Substitutions in a minibinder against esterase YqiA

The target is esterase YqiA from Orbaceae, possibly a single domain of it.

Target sequence: MPTLLYLHGFDSSPGAKKAELLKTWIAENRPDIELLIPQLPFYPEQVAHFLEELMFDRIGEEIGIIGASLGGFYATWLSQCFMLPAVVINPLVHPAEYLIEYLDKPYQSRQGEVVILTHQHLDDFQVLQLPRIEAPDLIWLLAQTGDEVLPYQQAVEYYALCRQTIESGGNHSFAGFENYIPEVINFLGL

Starting binder: MREEELLNKAFFPRFKGIPVPEEILERFLKVRKKGGEWEKAEDVLEEIAKFYGQEQKVKSLVSMLKRKGITFEEVLEKVEKKEEER

Backbone model:
């Protein structure tokens, strides 16, 4: 059974717009694909353990990954550790550097929890950070130059050896994502 | 399920239809008959992984399974049970 795993971004949820577009497309076009859109834990070490448990629970399945923003960071880690194909959309490539402004401040998540990002959590992001992509044929970068949250140039550099689609304009949510879904499914081998 | 099919389903599902070299398969079968200790199973899996270009996957999976205390045979039984339930 082909399985598609969608990894959402920072303080997001399985109900995000791209996830809903994907649900709709799969229901209408490829209902044979099992779509997994898990709620990720807030802290990176917990996310890594969660994803390892998912890989164990689904051992023997053909899995493709889509990751957006911070979910793109986790998709890259999972892709390279388990040699799985992944599409990363407007990805956050250096989370420890980007999230430093949240350090040691109470943050109320959308789930209602009060969470605090500590120096240890930034170190945990750094532990998961791959210094380079060892299997670049597994990853396809989708980015839009109009991304108002993340500088797309960091992704272009980090994923330099990977397949890239860099659209002029757009935004952090990746306007027009639905137009890529058929090709994304094909790239993931699903 | 045949031994080769079970092996591919468990560890290399994208490579069904591309047979494992016969001499490596014979070593896999010997490891399994002797109780499937990870130290010996891992060596055979690494050779198969090199043949398929999947070395990192084997390293990651075996490391995870060892941390969970799950034996090589238990992995094969898990996959075999899943296939019987389909």
């Amino acid at each position: 059974m082909p399985t598609l795993l969608y990894l959402h971004g920072f303080d997001s949820s399985p109900g995000a717009k791209k996830a809903e577009l994907l649900k709709t497309w799969i229901a209408e076009n490829r209902p044979d694909i099992e779509l997994l859109i898990p709620q990720l834990p807030f802290y990176p070490e917990q996310v890594a353990h969660f994803l390892e448990e998912l890989m164990f629970d689904r051992i023997g399945e053909e899995i493709g990954i889509i990751g957006a923003s911070l979910g793109g960071f986790y998709a890259t880690w999972l892709s390279q550790c388990f040699m799985l194909p992944a599409v990363v959309i407007n990805p956050l490539v250096h989370p420890a550097e980007y999230l430093i402004e949240y350090l040691d401040k109470p943050y109320q998540s959308r789930q209602g929890e009060v969470v605090i990002l500590t120096h240890q959590h930034l170190d945990d992001f750094q532990v998961l950070q791959l210094p380079r992509i060892e299997a670049p044929d597994l990853i396809w970068l989708l980015a839009q130059t109009g991304d108002e949250v993340l500088p797309y140039q960091q992704a272009v550099e980090y994923y330099a050896l990977c397949r890239q689609t860099i659209e002029s304009g757009g935004n952090h949510s990746f306007a027009g994502f639905e137009n890529y879904i058929p090709e994304v499914i094909n790239f993931l081998g699903l | 399920m045949r031994e080769e099919e079970l092996l591919n389903k468990a560890f290399f599902p994208r490579f069904k239809g591309i047979p494992v070299p016969e001499e490596i398969l014979e070593r896999f079968l010997k490891v399994r008959k002797k109780g499937g200790e990870w130290e010996k199973a891992e060596d055979v899996l690494e050779e198969i992984a090199k043949f398929y270009g999947q070395e990192q996957k084997v390293k990651s999976l075996v490391s995870m399974l060892k941390r969970k205390g799950i034996t090589f045979e238990e992995v094969l039984e898990k996959v075999e049970k899943k296939e019987e339930e389909r």

All structures and binding outcomes here come from computation, and none has been measured.

1. Problem: How does changing the binder's glycine 53 to leucine affect predicted affinity? Solution: The mutant falls far short of the starting binder, which remains the working design. Gly53, in a loop, only grazes the target's Met83, and the mutant has no reliable bound pose. The loop may need glycine's flexibility or small size.

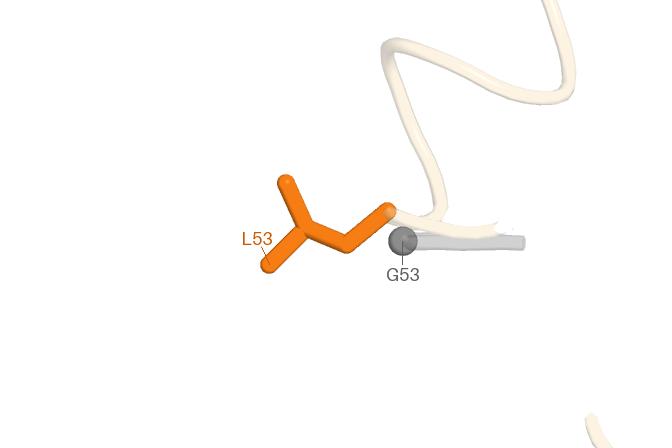
Glycine 53 to leucine, with no target residue near enough to draw; close-ups show old side chains gray, new ones orange and target residues blue. Only one of the repeated predictions is pictured each time, with dashes for its possible hydrogen bonds; the text follows the consensus of the predictions, so the two can differ.

2. Problem: Might changing the binder's methionine 64 to leucine be expected to weaken binding? Solution: No; it should bind far better, and becomes the working design. Both side chains rest against the target's Glu52 and Phe56 from helix 4. Since the partners are unchanged, the gain may come from leucine fitting this hydrophobic patch with less flexibility to give up.

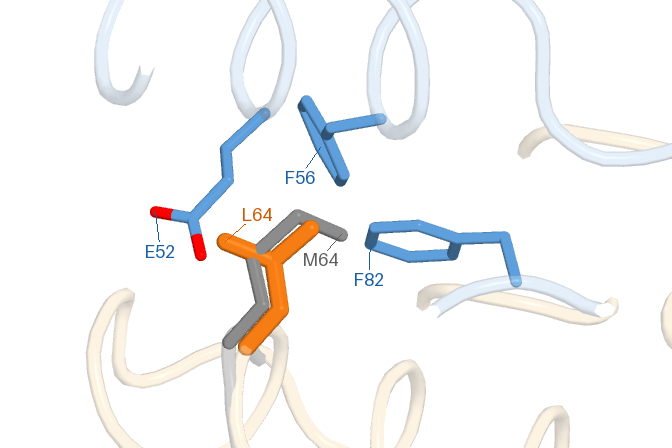
Methionine 64 to leucine, with target Glu52, Phe56 and Phe82.

3. Problem: Classify the binder's arginine 14 to glutamine as affinity-enhancing, affinity-reducing or neutral. Solution: Neutral, by prediction, so the working design stands. From its loop, Arg14 touches the target's Glu62 and Pro85 and hydrogen-bonds to the backbone of Ile63 and Leu188. Gln14 merely brushes Glu62, suggesting that those contacts are dispensable.

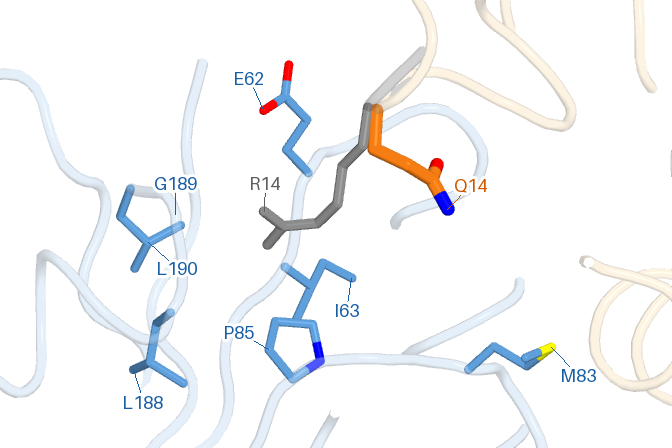
Arginine 14 to glutamine, with target Glu62, Ile63, Pro85 and Leu188.

4. Problem: Is the binder's lysine 78 to arginine harmful or helpful? Solution: Neither, the prediction suggests, and lysine stays. Lys78, in helix 5, lies against the target's Phe56, Asp57 and Ile59. Arginine keeps only Phe56, and the binder's Lys82 loses its hydrogen bond to the target's Ile59 backbone. Retaining the charge and the aromatic contact may suffice.

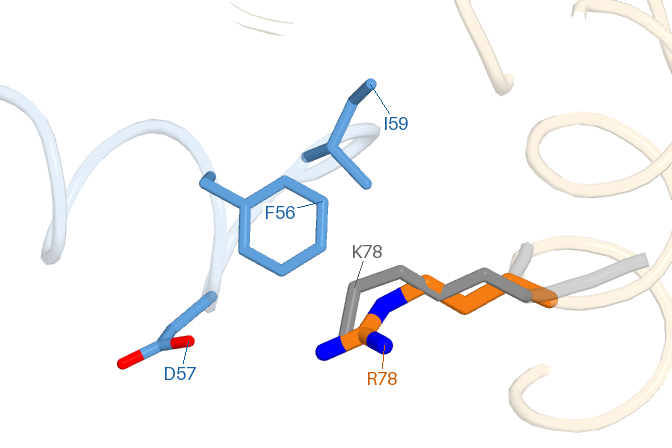
Lysine 78 to arginine, with target Phe56, Asp57 and Ile59.

5. Problem: With arginine 67 changed to isoleucine, does the binder still hold on as well? Solution: No, its predicted hold is much weaker, so arginine stays. Arg67, in helix 4, forms a salt bridge with the target's Glu52, whereas isoleucine makes no lasting contact. The binder's Val75 gains the target's Ile59 and its Pro13 loses Gly60, but the missing charge pair is the likeliest cause.

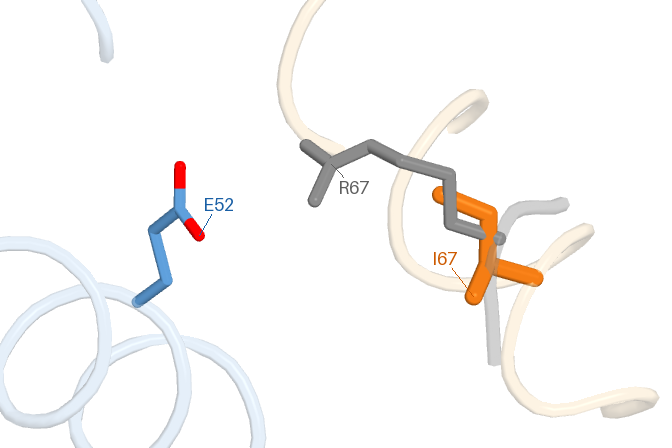
Arginine 67 to isoleucine, with target Glu52.

6. Problem: How does the binder's lysine 57 to arginine compare with the working design? Solution: It outperforms it in predicted affinity and replaces it. This helix 4 position keeps its contacts with the target's Phe82 and Met83, and arginine adds a hydrogen bond to the Phe82 backbone, plausibly through its longer reach. The binder's Leu61 also shifts from the target's Ile59 to Phe82.

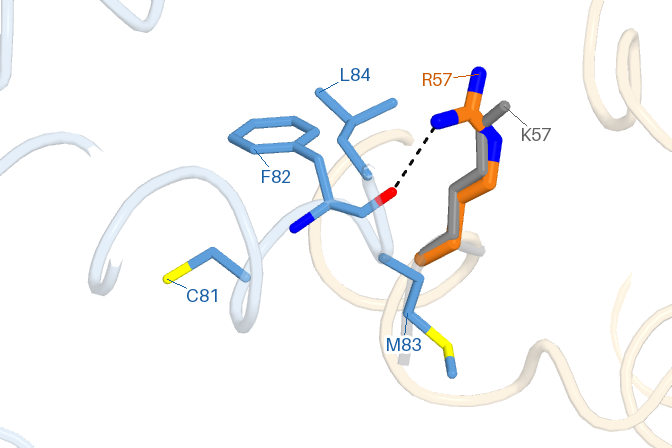
Lysine 57 to arginine, with target Phe82 and Met83.

7. Problem: Might the binder's lysine 9 to tyrosine, arginine 14 to leucine and leucine 65 to valine together weaken binding? Solution: Yes, far poorer binding is expected, and none is kept. Before, Lys9 in helix 1 hydrogen-bonds to the target's Gly60 backbone, Arg14 bonds to its Ile63 and Leu188, and Leu65 in helix 4 meets its Phe56. The mutant has no dependable pose, and no substitution can be singled out.

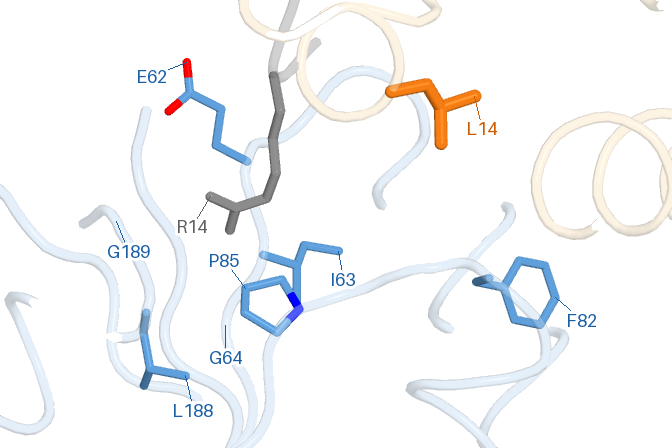
Arginine 14 to leucine, overlaid on the earlier pose, with target Ile63, Pro85 and Leu188.

8. Problem: Classify the combined effect on affinity of the binder's proline 13 to threonine, glutamine 56 to alanine and lysine 68 to threonine. Solution: Strongly affinity-reducing, as modelled, and all are dropped. The loop residue Pro13 touches the target's Gly60 and Glu61. In helix 4, Gln56 meets the target's Cys81 and Met83, while Lys68 pairs with Glu53 and leans on Phe56. No credible pose remains, and any of these losses could be responsible.

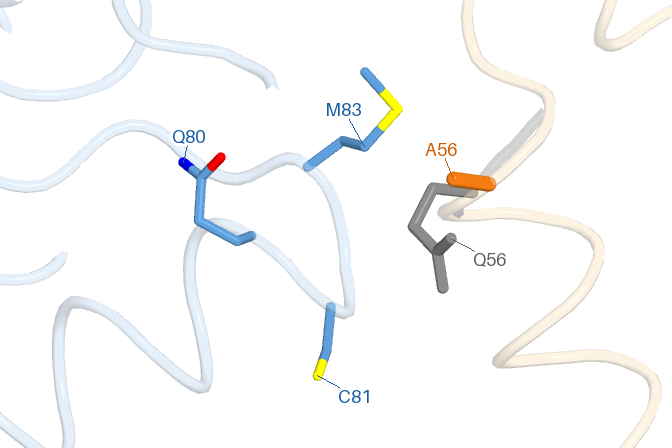
Glutamine 56 to alanine, overlaid on the earlier pose, with target Gln80, Cys81 and Met83.

9. Problem: Is the binder's leucine 65 to serine harmful or helpful? Solution: Very harmful, the prediction indicates, so leucine stays. Leu65 sits against the target's Phe56, and with serine the binding pose becomes uncertain. A small polar group probably cannot cover that ring. Valine here also belongs to a mutant predicted to bind poorly, though it is not tested alone.

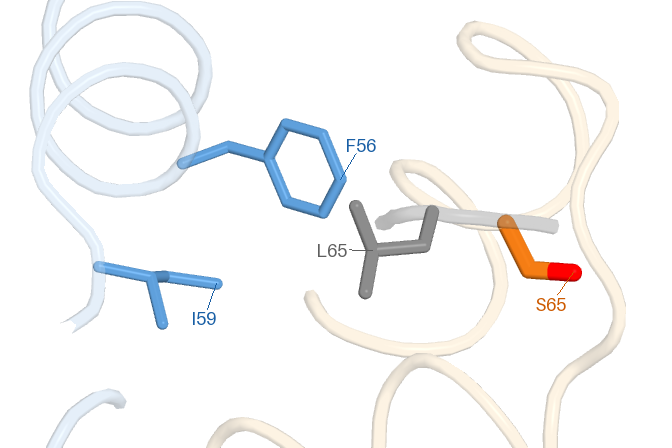
Leucine 65 to serine, with target Phe56 and Ile59.

10. Problem: Does the binder hold on as well with arginine 14 to lysine, leucine 64 to aspartate and lysine 78 to arginine? Solution: No, it is predicted to hold far less well, with no trustworthy pose, and the working design stands. Leu64 contacts the target's Glu52, Phe56 and Phe82, so aspartate would put negative charge beside an acid and aromatic rings. That makes it the leading suspect, as Arg78 and another polar residue at 14 are each tolerated alone, but it is not isolated.

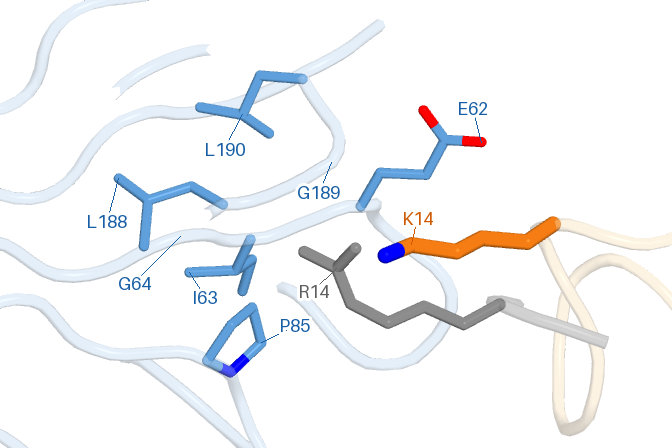
Arginine 14 to lysine, with target Glu62, Ile63, Pro85 and Leu188.

11. Problem: How does a binder with arginine 57 to proline, lysine 68 to arginine and valine 75 to serine compare with the working design? Solution: Its predicted affinity falls far short, and it is set aside. No convincing pose replaces the Arg57 bond to the target's Phe82, the Lys68 salt bridge to its Glu53, or the faint touch of helix 5's Val75 on its Ile59. Proline could disrupt helix 4, though the effects cannot be separated.

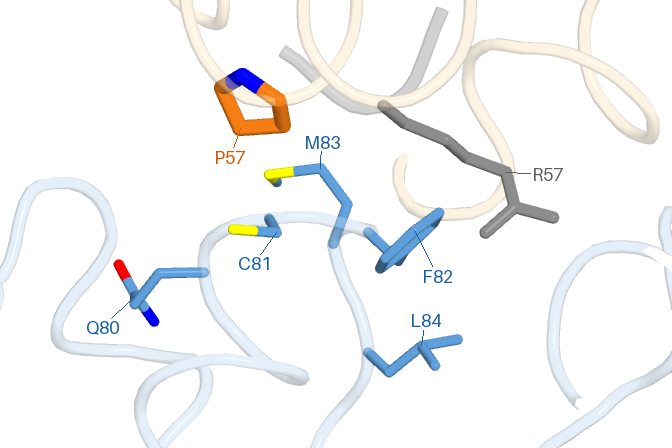
Arginine 57 to proline, with target Cys81, Phe82 and Met83.

12. Problem: Might the binder's serine 60 to threonine be expected to weaken binding? Solution: Yes, it should bind far more poorly, so serine stays. Ser60, in helix 4, hydrogen-bonds to the target's Cys81 backbone and touches Phe82; threonine scarcely reaches Cys81. The binder's Pro13 and Gln56 lose contacts too, suggesting that the extra methyl group crowds a tight site and displaces the binder.

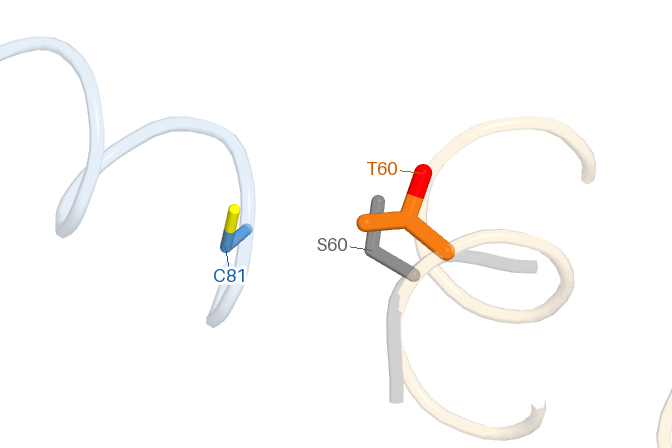
Serine 60 to threonine, with target Cys81 and the old binder overlaid on the new pose.

13. Problem: Classify the binder's arginine 14 to tyrosine by its effect on affinity. Solution: Strongly affinity-reducing, by prediction, and not kept. Tyrosine contacts the target's Glu62, Leu84 and Pro85 and keeps the Ile63 hydrogen bond, but not the one to Leu188. Glutamine loses that bond harmlessly, so a better explanation may be that the rigid ring shifts the loop: the binder's Pro13 leaves the target's Gly60 and Glu61.

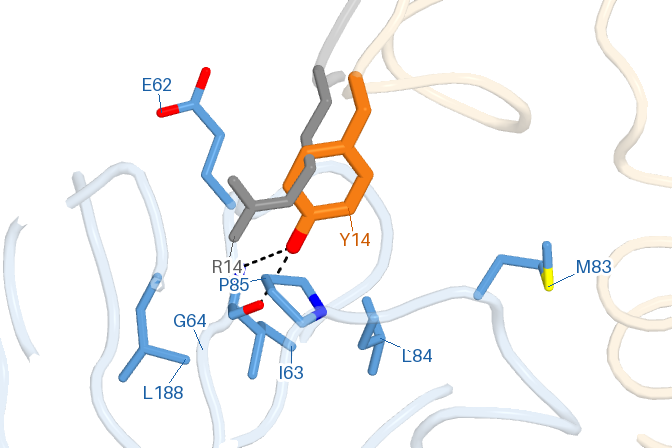
Arginine 14 to tyrosine, with target Glu62, Ile63, Leu84 and Pro85.

14. Problem: Are the binder's asparagine 8 to glutamine, lysine 9 to glutamine and isoleucine 70 to valine together harmful or helpful? Solution: Helpful, according to the prediction, and all enter the working design. In helix 1, position 8 makes no persistent contact either way, and Gln9 keeps the hydrogen bond to the target's Gly60 backbone while losing the packing there. Val70, in a loop, still meets the target's Phe56. These contacts neither explain the gain nor identify its source.

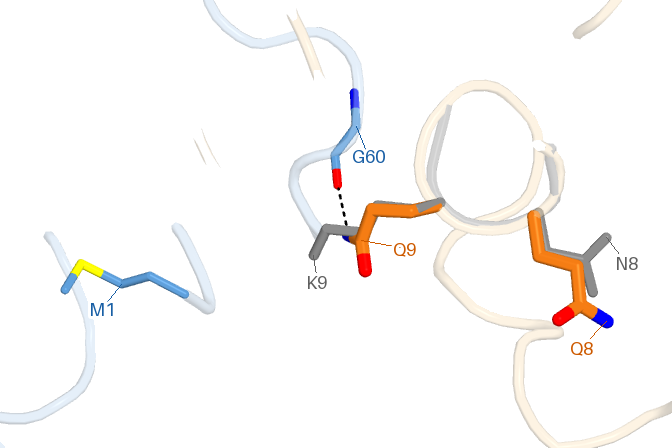
Lysine 9 to glutamine and asparagine 8 to glutamine, with target Met1 and Gly60.

15. Problem: With glutamine 54 changed to phenylalanine, does the binder hold on as well? Solution: No, the modelled hold is much weaker, and glutamine stays. Both residues touch the target's Met83 from helix 4. Elsewhere, the binder's Leu61 gains the target's Ile59 and its Arg14 loses its backbone bonds. As those bonds seem dispensable, the cause is unclear, though the bulky ring may alter how the binder sits.

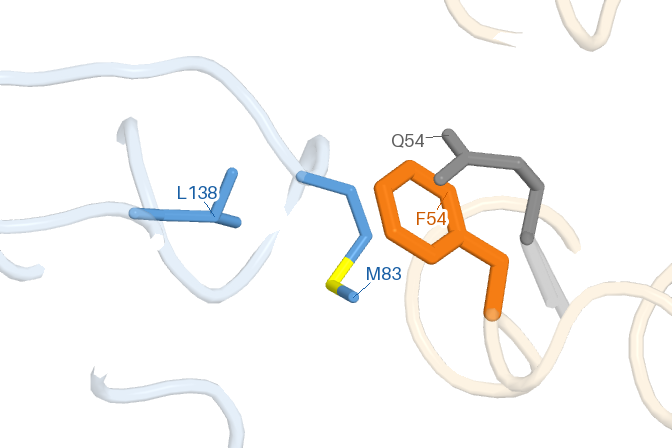
Glutamine 54 to phenylalanine, with target Met83 and Leu138.

16. Problem: How does the binder's arginine 86 to glutamine compare with the working design? Solution: It matches it closely in predicted affinity and is not adopted. Arg86, at the binder's tail, rests on the target's Met1, which glutamine only skims. This peripheral contact probably contributes little.

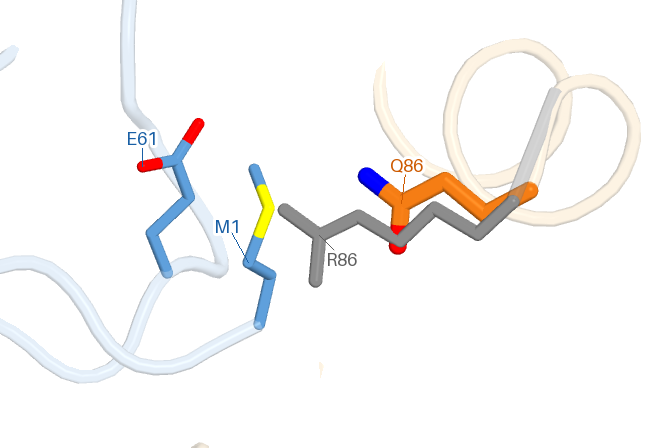
Arginine 86 to glutamine, with target Met1 and Glu61.

17. Problem: Might the binder's glutamine 56 to glutamate be expected to weaken binding? Solution: Yes, far poorer binding is expected, so glutamine stays. Glutamate keeps the target's Met83 but loses Cys81. The binder's Gln54 leaves Met83, its Arg57 loses the bond to Phe82, and its Arg14 trades the target's Pro85 for a backbone bond to Gly189. With size nearly unchanged, negative charge at this largely nonpolar patch is the probable cause.

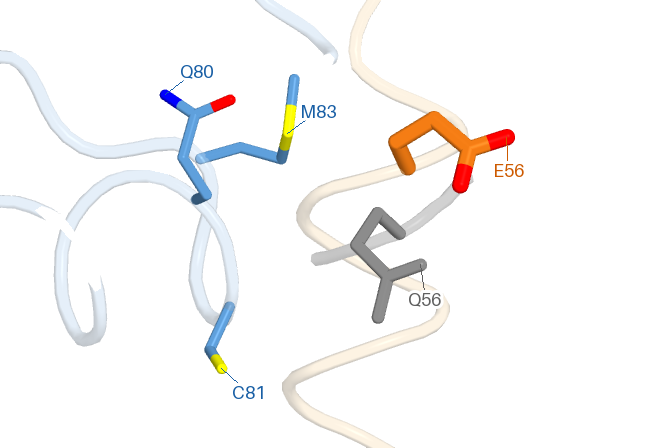
Glutamine 56 to glutamate, with target Gln80, Cys81 and Met83.

The best design overall is mutant 14, which carries Gln8, Gln9, Arg57, Leu64 and Val70. It has a confidently modelled interface and is predicted to bind far better than the starting binder.

Final binder: MREEELLQQAFFPRFKGIPVPEEILERFLKVRKKGGEWEKAEDVLEEIAKFYGQEQRVKSLVSLLKRKGVTFEEVLEKVEKKEEER

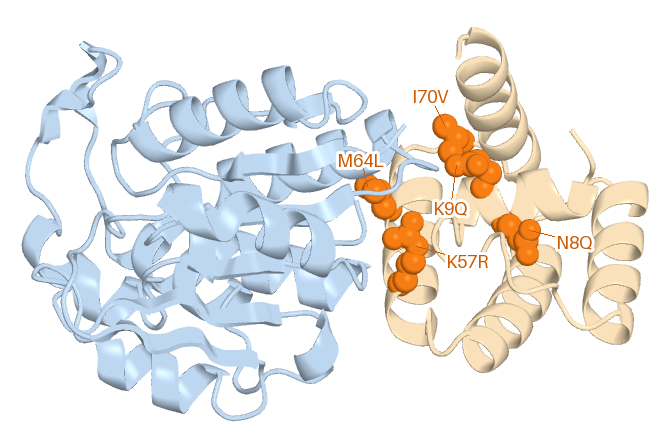
The final complex, with the target pale blue, the binder pale orange and the side chains that differ from the start as orange spheres.

The predictions favor a binder whose helix 4 covers the target's Phe56 and Phe82 with hydrophobic side chains, notably leucines at binder positions 64 and 65, supported by Leu61 and Val70. Beside that patch, they favor positive charge facing the target's acids: Arg67 for Glu52 and, less directly tested, Lys68 for Glu53. Along the target's Cys81 to Met83, they favor a small serine at binder position 60 and arginine at 57, both bonding to backbone, with neutral glutamines at 54 and 56.

Binder positions 14, 78 and 86 appear more forgiving, each accepting another long polar residue. The predictions advise against aromatic rings at binder positions 14 and 54, leucine in place of Gly53, branching at 60, negative charge at 56, a small polar residue at 65 and a hydrophobic replacement for Arg67. Aspartate at 64 and proline at 57 also look risky, though each is seen only alongside other substitutions.